# Mutating a minibinder against a bacterial MerR-type protein

The binder covers two adjoining surfaces of its target, a bacterial HTH MerR-type domain-containing protein. One is a helical face where nonpolar side chains lie beside several glutamates. The other is a short loop and the helices around it, which mix exposed backbone with charged and hydrophobic groups.

Target sequence: MDFTSFEAERTADAHSSRSGESAFFTIGDLAREFGVTLRALRFYEDKGLLAPRREGLTRLYSAAERDRLAIILKGKKLGFTLAEIKAMVALREGSAVPAGGLALTREKCAEQLALLEQQKVEIEEAIGELRQMVAAFAARPAA

The 65-residue binder has two helices joined by a loop. Its first helix runs along the helical face, and the end of that helix and the loop reach the second surface.

Starting binder: MSLREALAMLERLRRRMRRIFRRRRRKAADAGEEEFWADDAEEYQYRFFMRRLRSLINMLRRMLQ

The two are predicted to dock like this:
């Protein structure tokens, strides 16, 4: 339920796209959409990665906060640290970054790409070993 | 493939899988961010897979006694 003063939008034309910047999500909405725990969302808030608006006891996440959560989760999946993700979010959102922040962020991306390339090689080798095992079982005489 | 050959292949797979996932955990530890990764589904899946793999290895070892 949107808490911004768009109550007319809430009762108005249902086909209208919500004003994207006025649409709000609860913590439960985000947990369900992204498959994350409420604890994880509170952790991201505690660490400054998310900054929901407070209306009484309710946390309201804007569409921008939802998009930021998507970036956080992608960065985590790619193996970036929390500090690296914070820098990436700041750059994407046009926030002020310390001098040299873009160059450092570029360097961290290159480092992570190299780690992922190495992991890819090792996974391909593991897959090859499993294929050999499967083929060996398929070639065994039925006894 | 003999049971001994299958066991050797499983031991190599176990070592390779451990190497694949150790790198991620080391980066998190080096950054002091273990809590950020505490609910990582990939880490849970890795631990579950390795437990099952060790069970299978132990079963084959007993059959070769």
């Amino acid at each position: 339920m949107d808490f911004t003063s768009f109550e007319a939008e809430r009762t108005a034309d249902a086909h209208s796209s919500r004003s994207g910047e006025s649409a709000f999500f609860t913590i439960g909405d985000l947990a369900r959409e992204f498959g994350v725990t409420l604890r994880a969302l509170r952790f991201y808030e505690d660490k400054g990665l998310l900054a929901p608006r407070r209306e009484g006891l309710t946390r309201l996440y804007s569409a921008a906060e939802r998009d930021r959560l998507a970036i956080i989760l992608k960065g985590k999946k790619l193996g970036f640290t929390l500090a690296e993700i914070k820098a990436m979010v700041a750059l994407r959102e046009g926030s002020a970054v310390p001098a040299g922040g873009l160059a450092l962020t570029r360097e961290k991306c290159a480092e992570q790409l190299a780690l992922l390339e190495q992991q890819k090689v090792e996974i391909e080798e593991a897959i090859g070993e499993l294929r050999q095992m499967v083929a060996a079982f398929a070639a065994r005489p039925a006894a | 493939m003999s049971l001994r050959e299958a066991l050797a292949m499983l031991e190599r797979l176990r070592r390779r899988m451990r190497r694949i996932f150790r790198r991620r955990r080391r980066k998190a530890a080096d950054a002091g961010e273990e809590e950020f990764w505490a609910d990582d589904a990939e880490e849970y899946q890795y631990r579950f897979f390795m437990r099952r793999l060790r069970s299978l290895i132990n079963m084959l070892r007993r059959m070769l006694q």

Every structure and every effect on binding described here is computed, not measured. Each trial mutates the reference, meaning the best binder so far, and is compared with it.

## Trial 1

Four mutations enter together: alanine 6 to methionine, leucine 13 to valine, glutamate 33 to aspartate and leucine 56 to methionine. Binder Ala6 and Leu56 have no lasting target contact. In the first helix, Leu13 rests on target Ala126 and Leu130, while loop residue Glu33 lies against target Thr81 and Leu82 and hydrogen-bonds to the backbone of Leu82 and Ala83.

The modelled interface improves, and all four pass into the reference. Met6 reaches target Met133 and Phe137, Val13 adds target Glu129 to its neighbours, Asp33 loses only the Ala83 bond, and Met56 remains uninvolved. The new hydrophobic packing of Met6 is a plausible cause, but no mutation is tested alone.

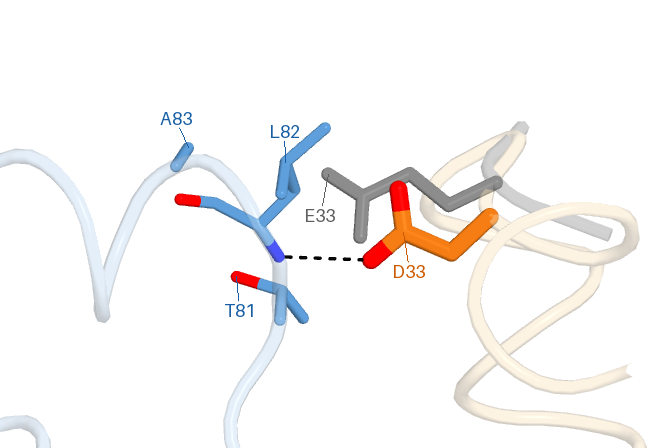
Glutamate 33 to aspartate beside target Thr81, Leu82 and Ala83, with the old side chain gray, the new one orange and target residues blue. The close-ups each come from a single predicted structure, whose polar contacts are dashed; a bond that most other predictions lack is treated as absent in the text.

## Trial 2

Arginine 24 to glutamate reverses a first-helix charge that only grazes target Gln119. The modelled interface deteriorates. Glu24 does hydrogen-bond to Gln119, but placing a carboxylate near an acidic target helix may cost more than that bond returns.

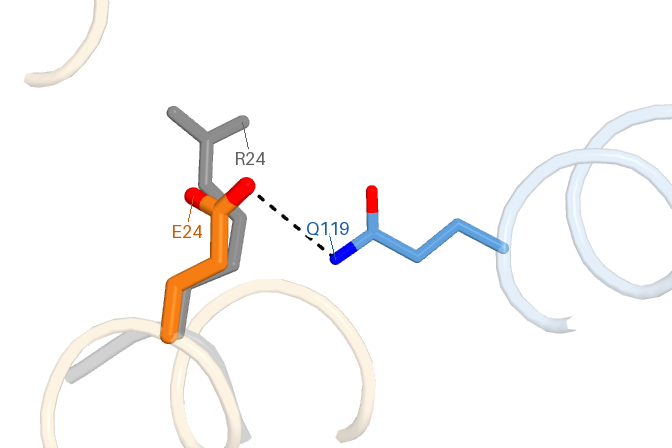
Arginine 24 to glutamate, with target Gln119.

## Trial 3

The mutation is lysine 27 to leucine, late in the first helix. Lys27 forms a salt bridge with target Glu84, hydrogen-bonds to Gln112 and the Gly79 backbone, and leans on Thr81.

The modelled interface deteriorates sharply, and the binder can no longer be placed reliably. Leucine's side chain carries no charge and donates no hydrogen bonds, so it probably leaves this polar site unsatisfied.

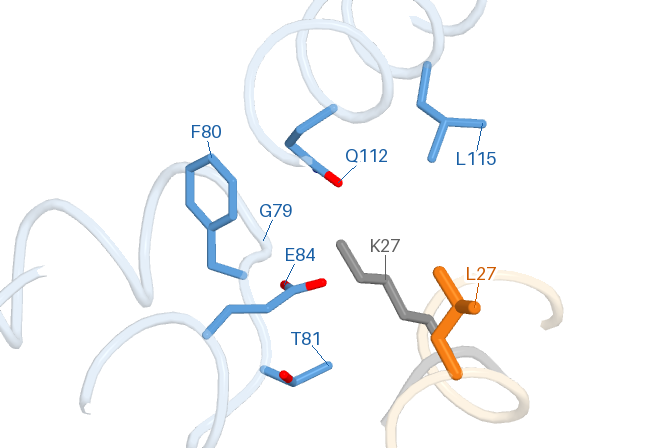
Lysine 27 to leucine among target Gly79, Thr81, Glu84 and Gln112.

## Trial 4

This trial combines leucine 3 to tyrosine, arginine 16 to lysine, aspartate 33 to glutamine and aspartate 40 to alanine. Leu3 brushes target Arg140, and Arg16 pairs with target Glu122 and Glu125 while touching Ala126. Asp33 holds the target's Leu82 backbone, and Asp40, in the second helix, meets target Lys76.

A large deterioration of the modelled interface follows, with no dependable arrangement to inspect. Disturbing the Asp33 hydrogen bond could contribute, but the four effects cannot be separated.

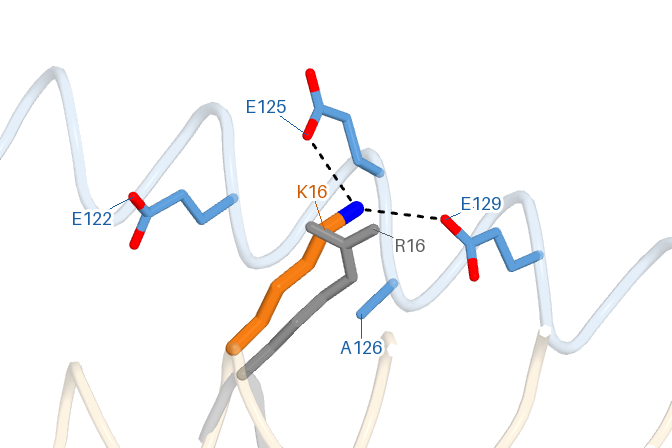
Arginine 16 to lysine, with target Glu122, Glu125, Ala126 and Glu129.

## Trial 5

The mutations are leucine 10 to tyrosine, isoleucine 20 to glutamine, lysine 27 to histidine and tryptophan 37 to aspartate. Leu10 touches target Met133, and Ile20 sits among target Gln119, Glu122 and Ile123. Lys27 occupies the polar site around target Glu84, while loop residue Trp37 covers target Lys76 and Gly79.

The modelled interface deteriorates severely, leaving the binder's position uncertain. Changing several hydrophobic contacts along with the lysine probably removes too much support, though no single mutation can be blamed.

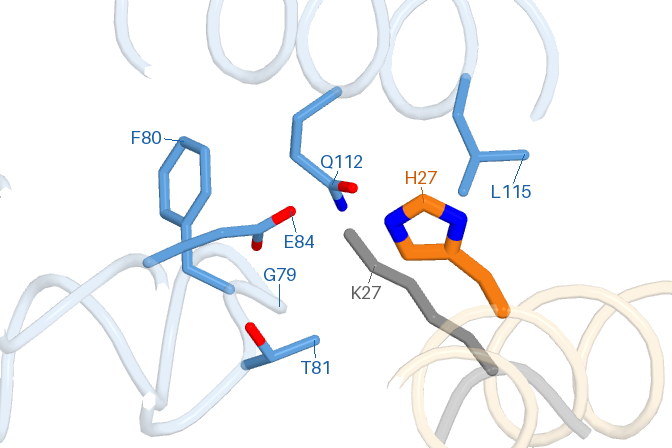
Lysine 27 to histidine near target Gly79, Thr81, Glu84 and Gln112.

## Trial 6

Arginine 12 to tyrosine replaces a first-helix residue that forms a salt bridge with target Glu129. Here the modelled interface deteriorates, and the tyrosine's contacts cannot be assigned with confidence. A neutral ring is presumably a poor substitute for a positive charge facing that glutamate.

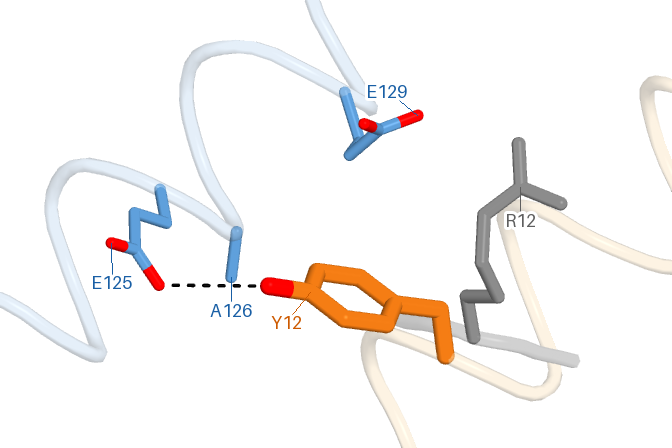
Arginine 12 to tyrosine, with target Glu125, Ala126 and Glu129.

## Trial 7

Aspartate 33 to valine alters the loop residue that touches target Thr81 and hydrogen-bonds to the Leu82 backbone. The modelled interface deteriorates greatly, and no trustworthy placement emerges. Valine's side chain cannot accept a hydrogen bond from a backbone amide, which suggests that this bond helps locate the binder's loop.

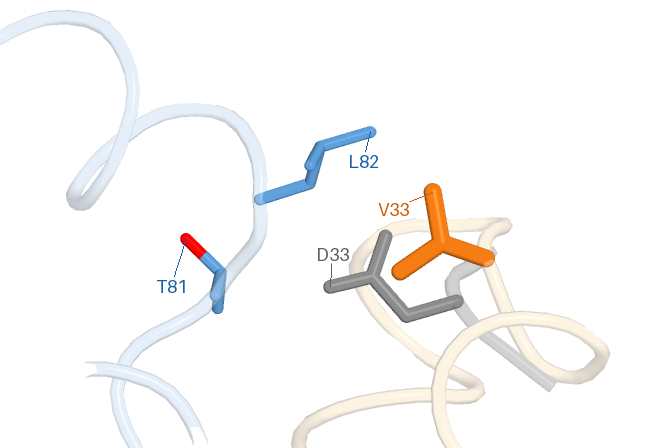
Aspartate 33 to valine beside target Thr81 and Leu82.

## Trial 8

Valine 13 to alanine, arginine 16 to lysine, arginine 23 to tryptophan and glutamate 42 to proline are made together. Val13 contacts target Ala126, Glu129 and Leu130, and Arg16 bridges target Glu122 and Glu125. Arg23 skims target Gln118, Gln119 and Glu122, as binder Glu42 does target Lys77.

The modelled interface deteriorates steeply, and the geometry is too uncertain to read. Alanine may underfill its site and proline may disrupt the second helix, but neither effect is isolated.

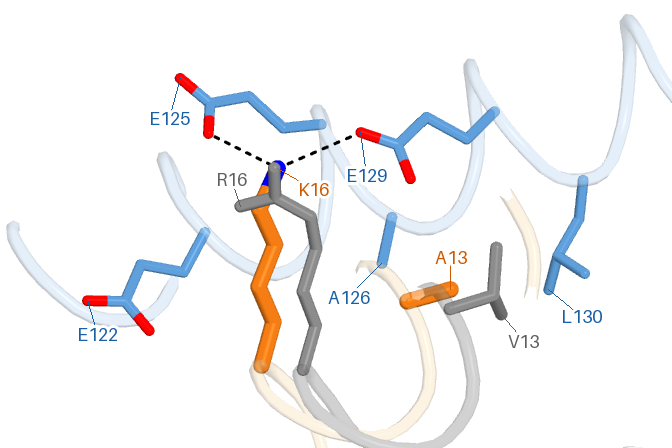
Arginine 16 to lysine and valine 13 to alanine, with target Glu122, Glu125, Ala126, Glu129 and Leu130.

## Trial 9

Aspartate 39 to alanine changes a loop residue in glancing contact with target Thr37 and Lys76. The modelled interface deteriorates. Ala39 finds no stable partner, and the loss may reflect weaker attraction to nearby target lysines or an altered loop shape.

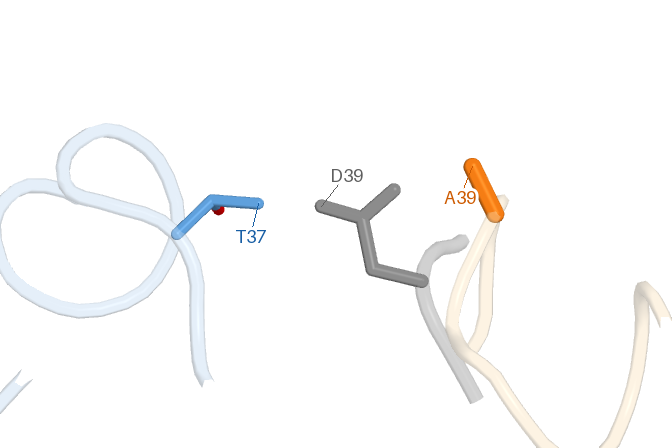
Aspartate 39 to alanine, with target Thr37.

## Trial 10

Lysine 27 to serine puts a small polar group in place of the side chain linking target Gly79, Thr81, Glu84 and Gln112. The modelled interface deteriorates, with no reliable placement of the binder. Serine fares less badly than leucine, but both results suggest that the site needs lysine's reach and charge.

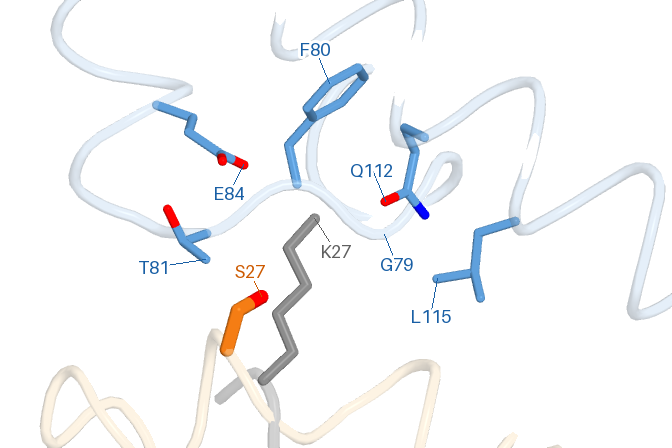
Lysine 27 to serine among target Gly79, Thr81, Glu84 and Gln112.

## Trial 11

Alanine 31 to arginine enlarges a residue at the end of the first helix that sits against target Thr81. With this mutation the modelled interface deteriorates. Arg31 keeps no consistent target contact, so a compact side chain probably fits better here.

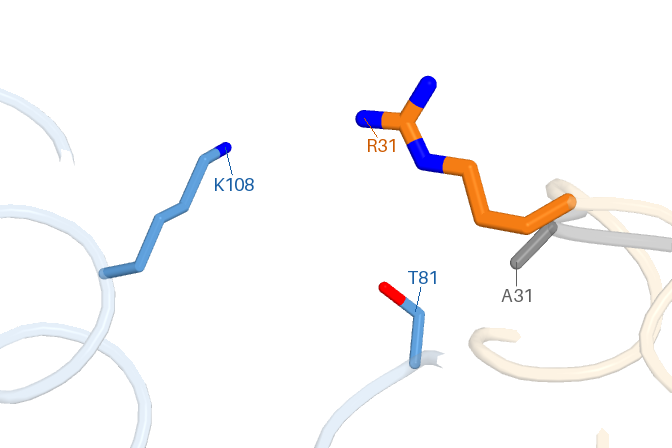
Alanine 31 to arginine, with target Thr81 and Lys108.

## Trial 12

Arginine 16 to valine exchanges a residue that forms salt bridges with target Glu122 and Glu125 and lies against Ala126. The modelled interface is essentially unchanged, and the reference keeps arginine. Val16 simply rests on Glu122. The salt bridges may be worth little overall, as is common where water competes for the charges.

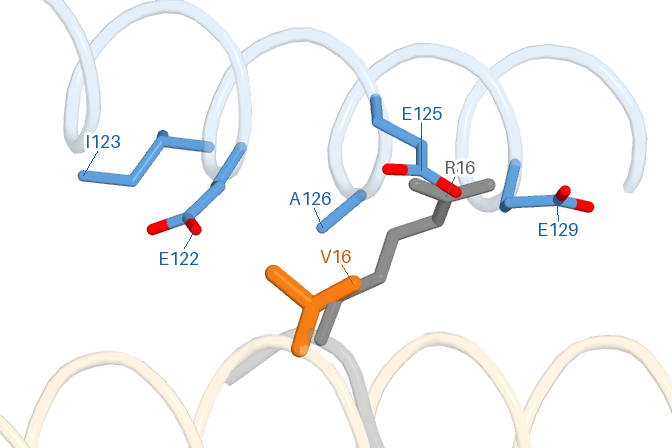
Arginine 16 to valine near target Glu122, Glu125 and Ala126.

## Trial 13

Arginine 16 to isoleucine replaces the same partner of target Glu122, Glu125 and Ala126. The modelled interface improves, and Ile16 joins the reference.

Ile16 lies against all those residues, although binder Ile20 loses touch with target Ile123. One carbon larger than valine, isoleucine probably covers the alanine and the glutamates' nonpolar stems more fully. Even an acidic surface can offer hydrophobic packing.

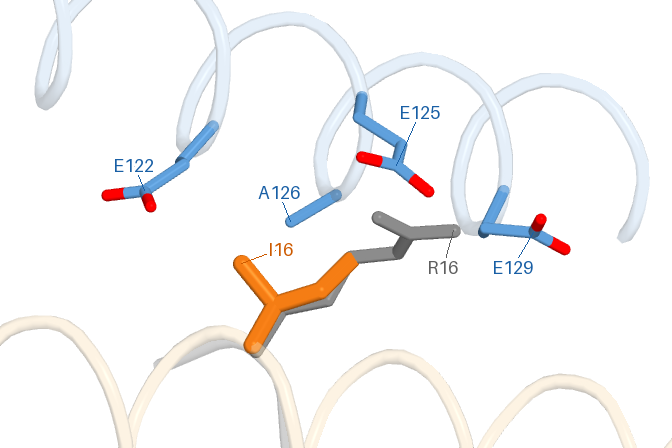
Arginine 16 to isoleucine, with target Glu122, Glu125, Ala126 and Glu129.

## Trial 14

Glutamate 35 to methionine changes a loop residue resting on target Phe43. The modelled interface improves, so this design becomes the reference.

Met35 contacts target Ala40 as well as Phe43, and its backbone hydrogen-bonds to target Lys76. A flexible nonpolar chain likely suits this patch better than a carboxylate. Other shifts may matter too: binder Ile20 regains target Ile123 and binder Arg24 bonds to the Lys76 backbone, while binder Phe36 gives up its packing against target Phe43, Tyr44 and Lys76.

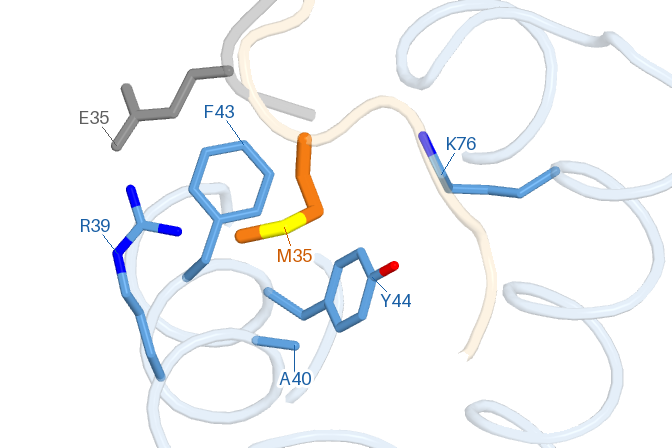
Glutamate 35 to methionine among target Arg39, Ala40, Phe43, Tyr44 and Lys76.

## Trial 15

Arginine 22 to glutamate reverses a first-helix charge with no regular target partner. The modelled interface holds about level, and the mutation is not kept. Glu22 also stays clear of the target, which probably explains the tolerance.

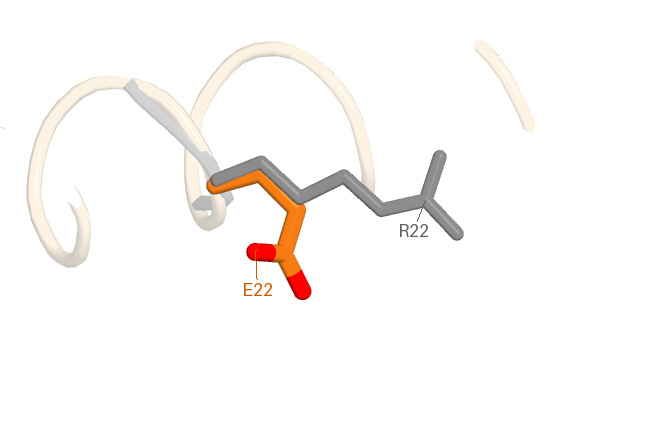
Arginine 22 to glutamate, with no target residue near enough to draw.

## Trial 16

Arginine 19 to lysine accompanies three loop mutations: aspartate 33 to phenylalanine, phenylalanine 36 to aspartate and alanine 38 to glutamine. Arg19 grazes target Glu122, and Asp33 bonds to the target's Leu82 backbone. The Phe36 backbone bonds to target Lys76, and Ala38 touches target Lys76 and Lys77.

The modelled interface deteriorates heavily, and the binder shifts. Phe33 settles among target Phe43, Tyr44, Lys76, Leu82 and Ile85, and Lys19 pairs with target Glu122, but Asp36 disengages and Gln38 only brushes target Arg39. Binder positions 24, 27 and 33 lose their hydrogen bonds to the target backbone, which may outweigh the new packing. The individual effects remain unresolved.

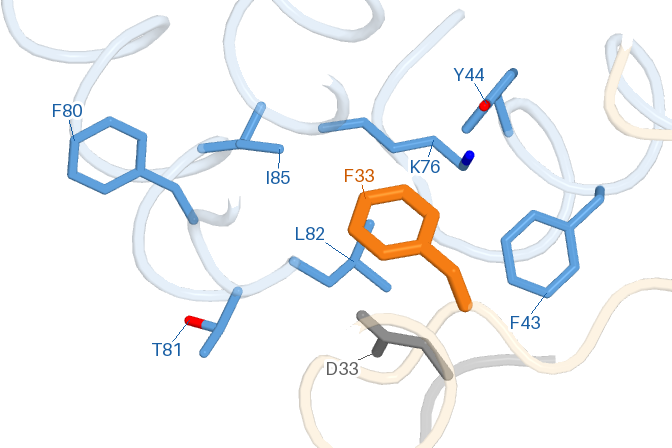
Aspartate 33 to phenylalanine, with target Phe43, Tyr44, Lys76, Leu82 and Ile85.

## Trial 17

Arginine 23 to methionine replaces a first-helix residue that now lies against target Gln118 and forms a salt bridge with Glu122. The modelled interface deteriorates sharply.

Met23 touches target Leu115 instead. Despite some new loop contacts, binder Ile16 leaves target Ala126 and binder Asp33 loses its bond to target Leu82. The arginine's salt bridge may therefore help keep the binder aligned.

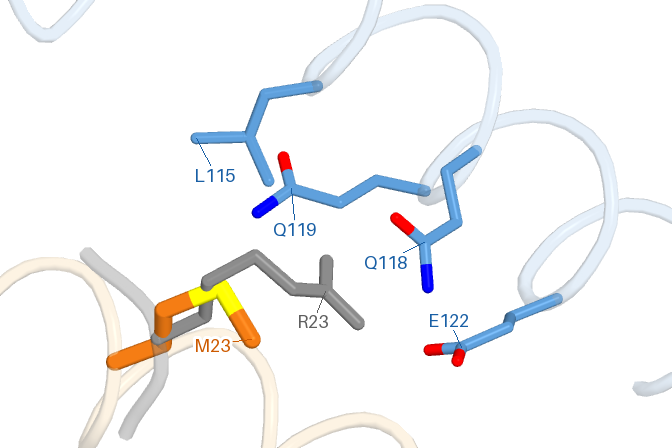
Arginine 23 to methionine near target Leu115, Gln118, Gln119 and Glu122.

## Trial 18

Glutamate 43 to valine alters a second-helix position without persistent target contact. The modelled interface deteriorates.

Val43 is no more engaged, but the loop rearranges: binder Met35 loses target Ala40 and its bond to Lys76, while binder Phe36 returns to target Phe43 and Tyr44. The effect seems indirect, perhaps arising from valine's lower helix propensity.

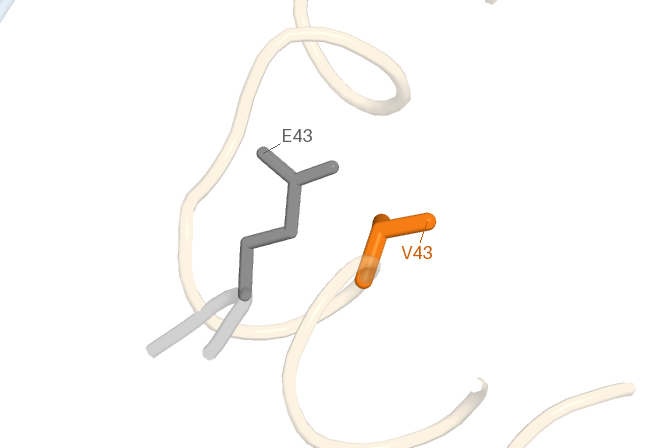
Glutamate 43 to valine, with no target residue close enough to show.

## Trial 19

Glutamate 42 to aspartate shortens a second-helix residue that just reaches target Lys77. The modelled interface deteriorates, and the reference stands.

Asp42 has no lasting target contact, binder Arg24 loses its bond to the target's Lys76 backbone, and binder Met35 leaves target Ala40 as binder Phe36 moves back onto the aromatic patch. Aspartate's shorter reach or weaker preference for helices may unsettle the neighbouring loop.

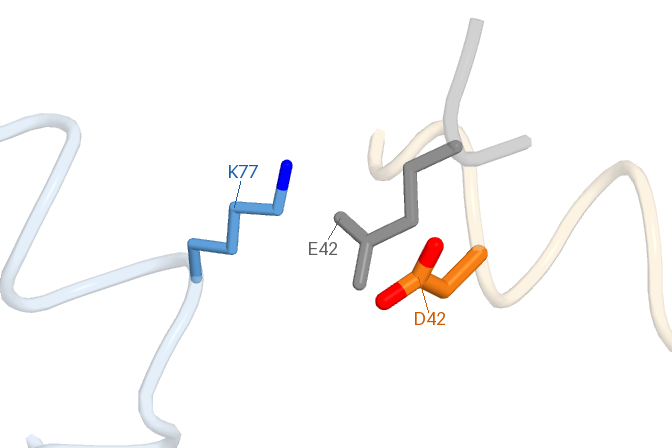
Glutamate 42 to aspartate, with target Lys77.

## The best design and what the target favors

The design from trial 14 is the best overall, with a modelled interface greatly improved over the start. It carries Met6, Val13, Asp33 and Met56 from trial 1, Ile16 from trial 13 and Met35 from trial 14.

Final binder: MSLREMLAMLERVRRIMRRIFRRRRRKAADAGDEMFWADDAEEYQYRFFMRRLRSMINMLRRMLQ

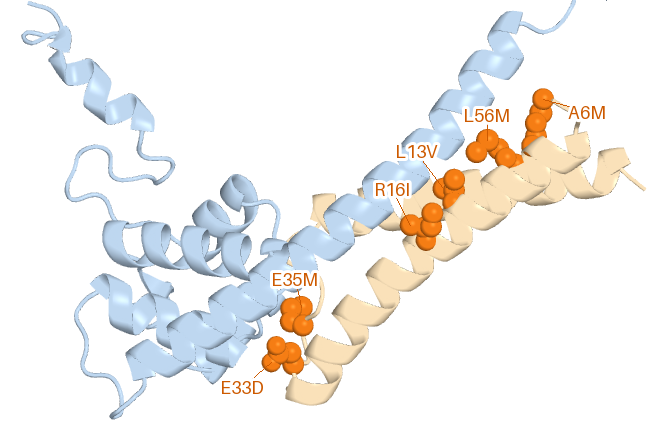
The final complex, with the target pale blue, the binder pale orange and side chains that differ from the start as orange spheres.

Along the target's helical face, the predictions favor a nonpolar stripe at binder positions 6, 9, 10, 13, 16 and 20, although only isoleucine at 16 shows a benefit on its own. Beside the stripe, they favor arginines at 12 and 23, facing target Glu129 and Glu122.

On the second surface, they favor lysine at binder position 27 for target Gly79, Glu84 and Gln112, a small residue at 31 against target Thr81, a hydrogen-bond acceptor such as aspartate at 33 for the target's Leu82 backbone, and methionine at 35 over target Ala40 and Phe43.

The predictions argue against hydrophobic replacements at binder positions 23, 27 and 33, and against glutamate at 24. They also favor keeping binder Asp39, Glu42 and Glu43, which contact the target little but may support the shape of the loop.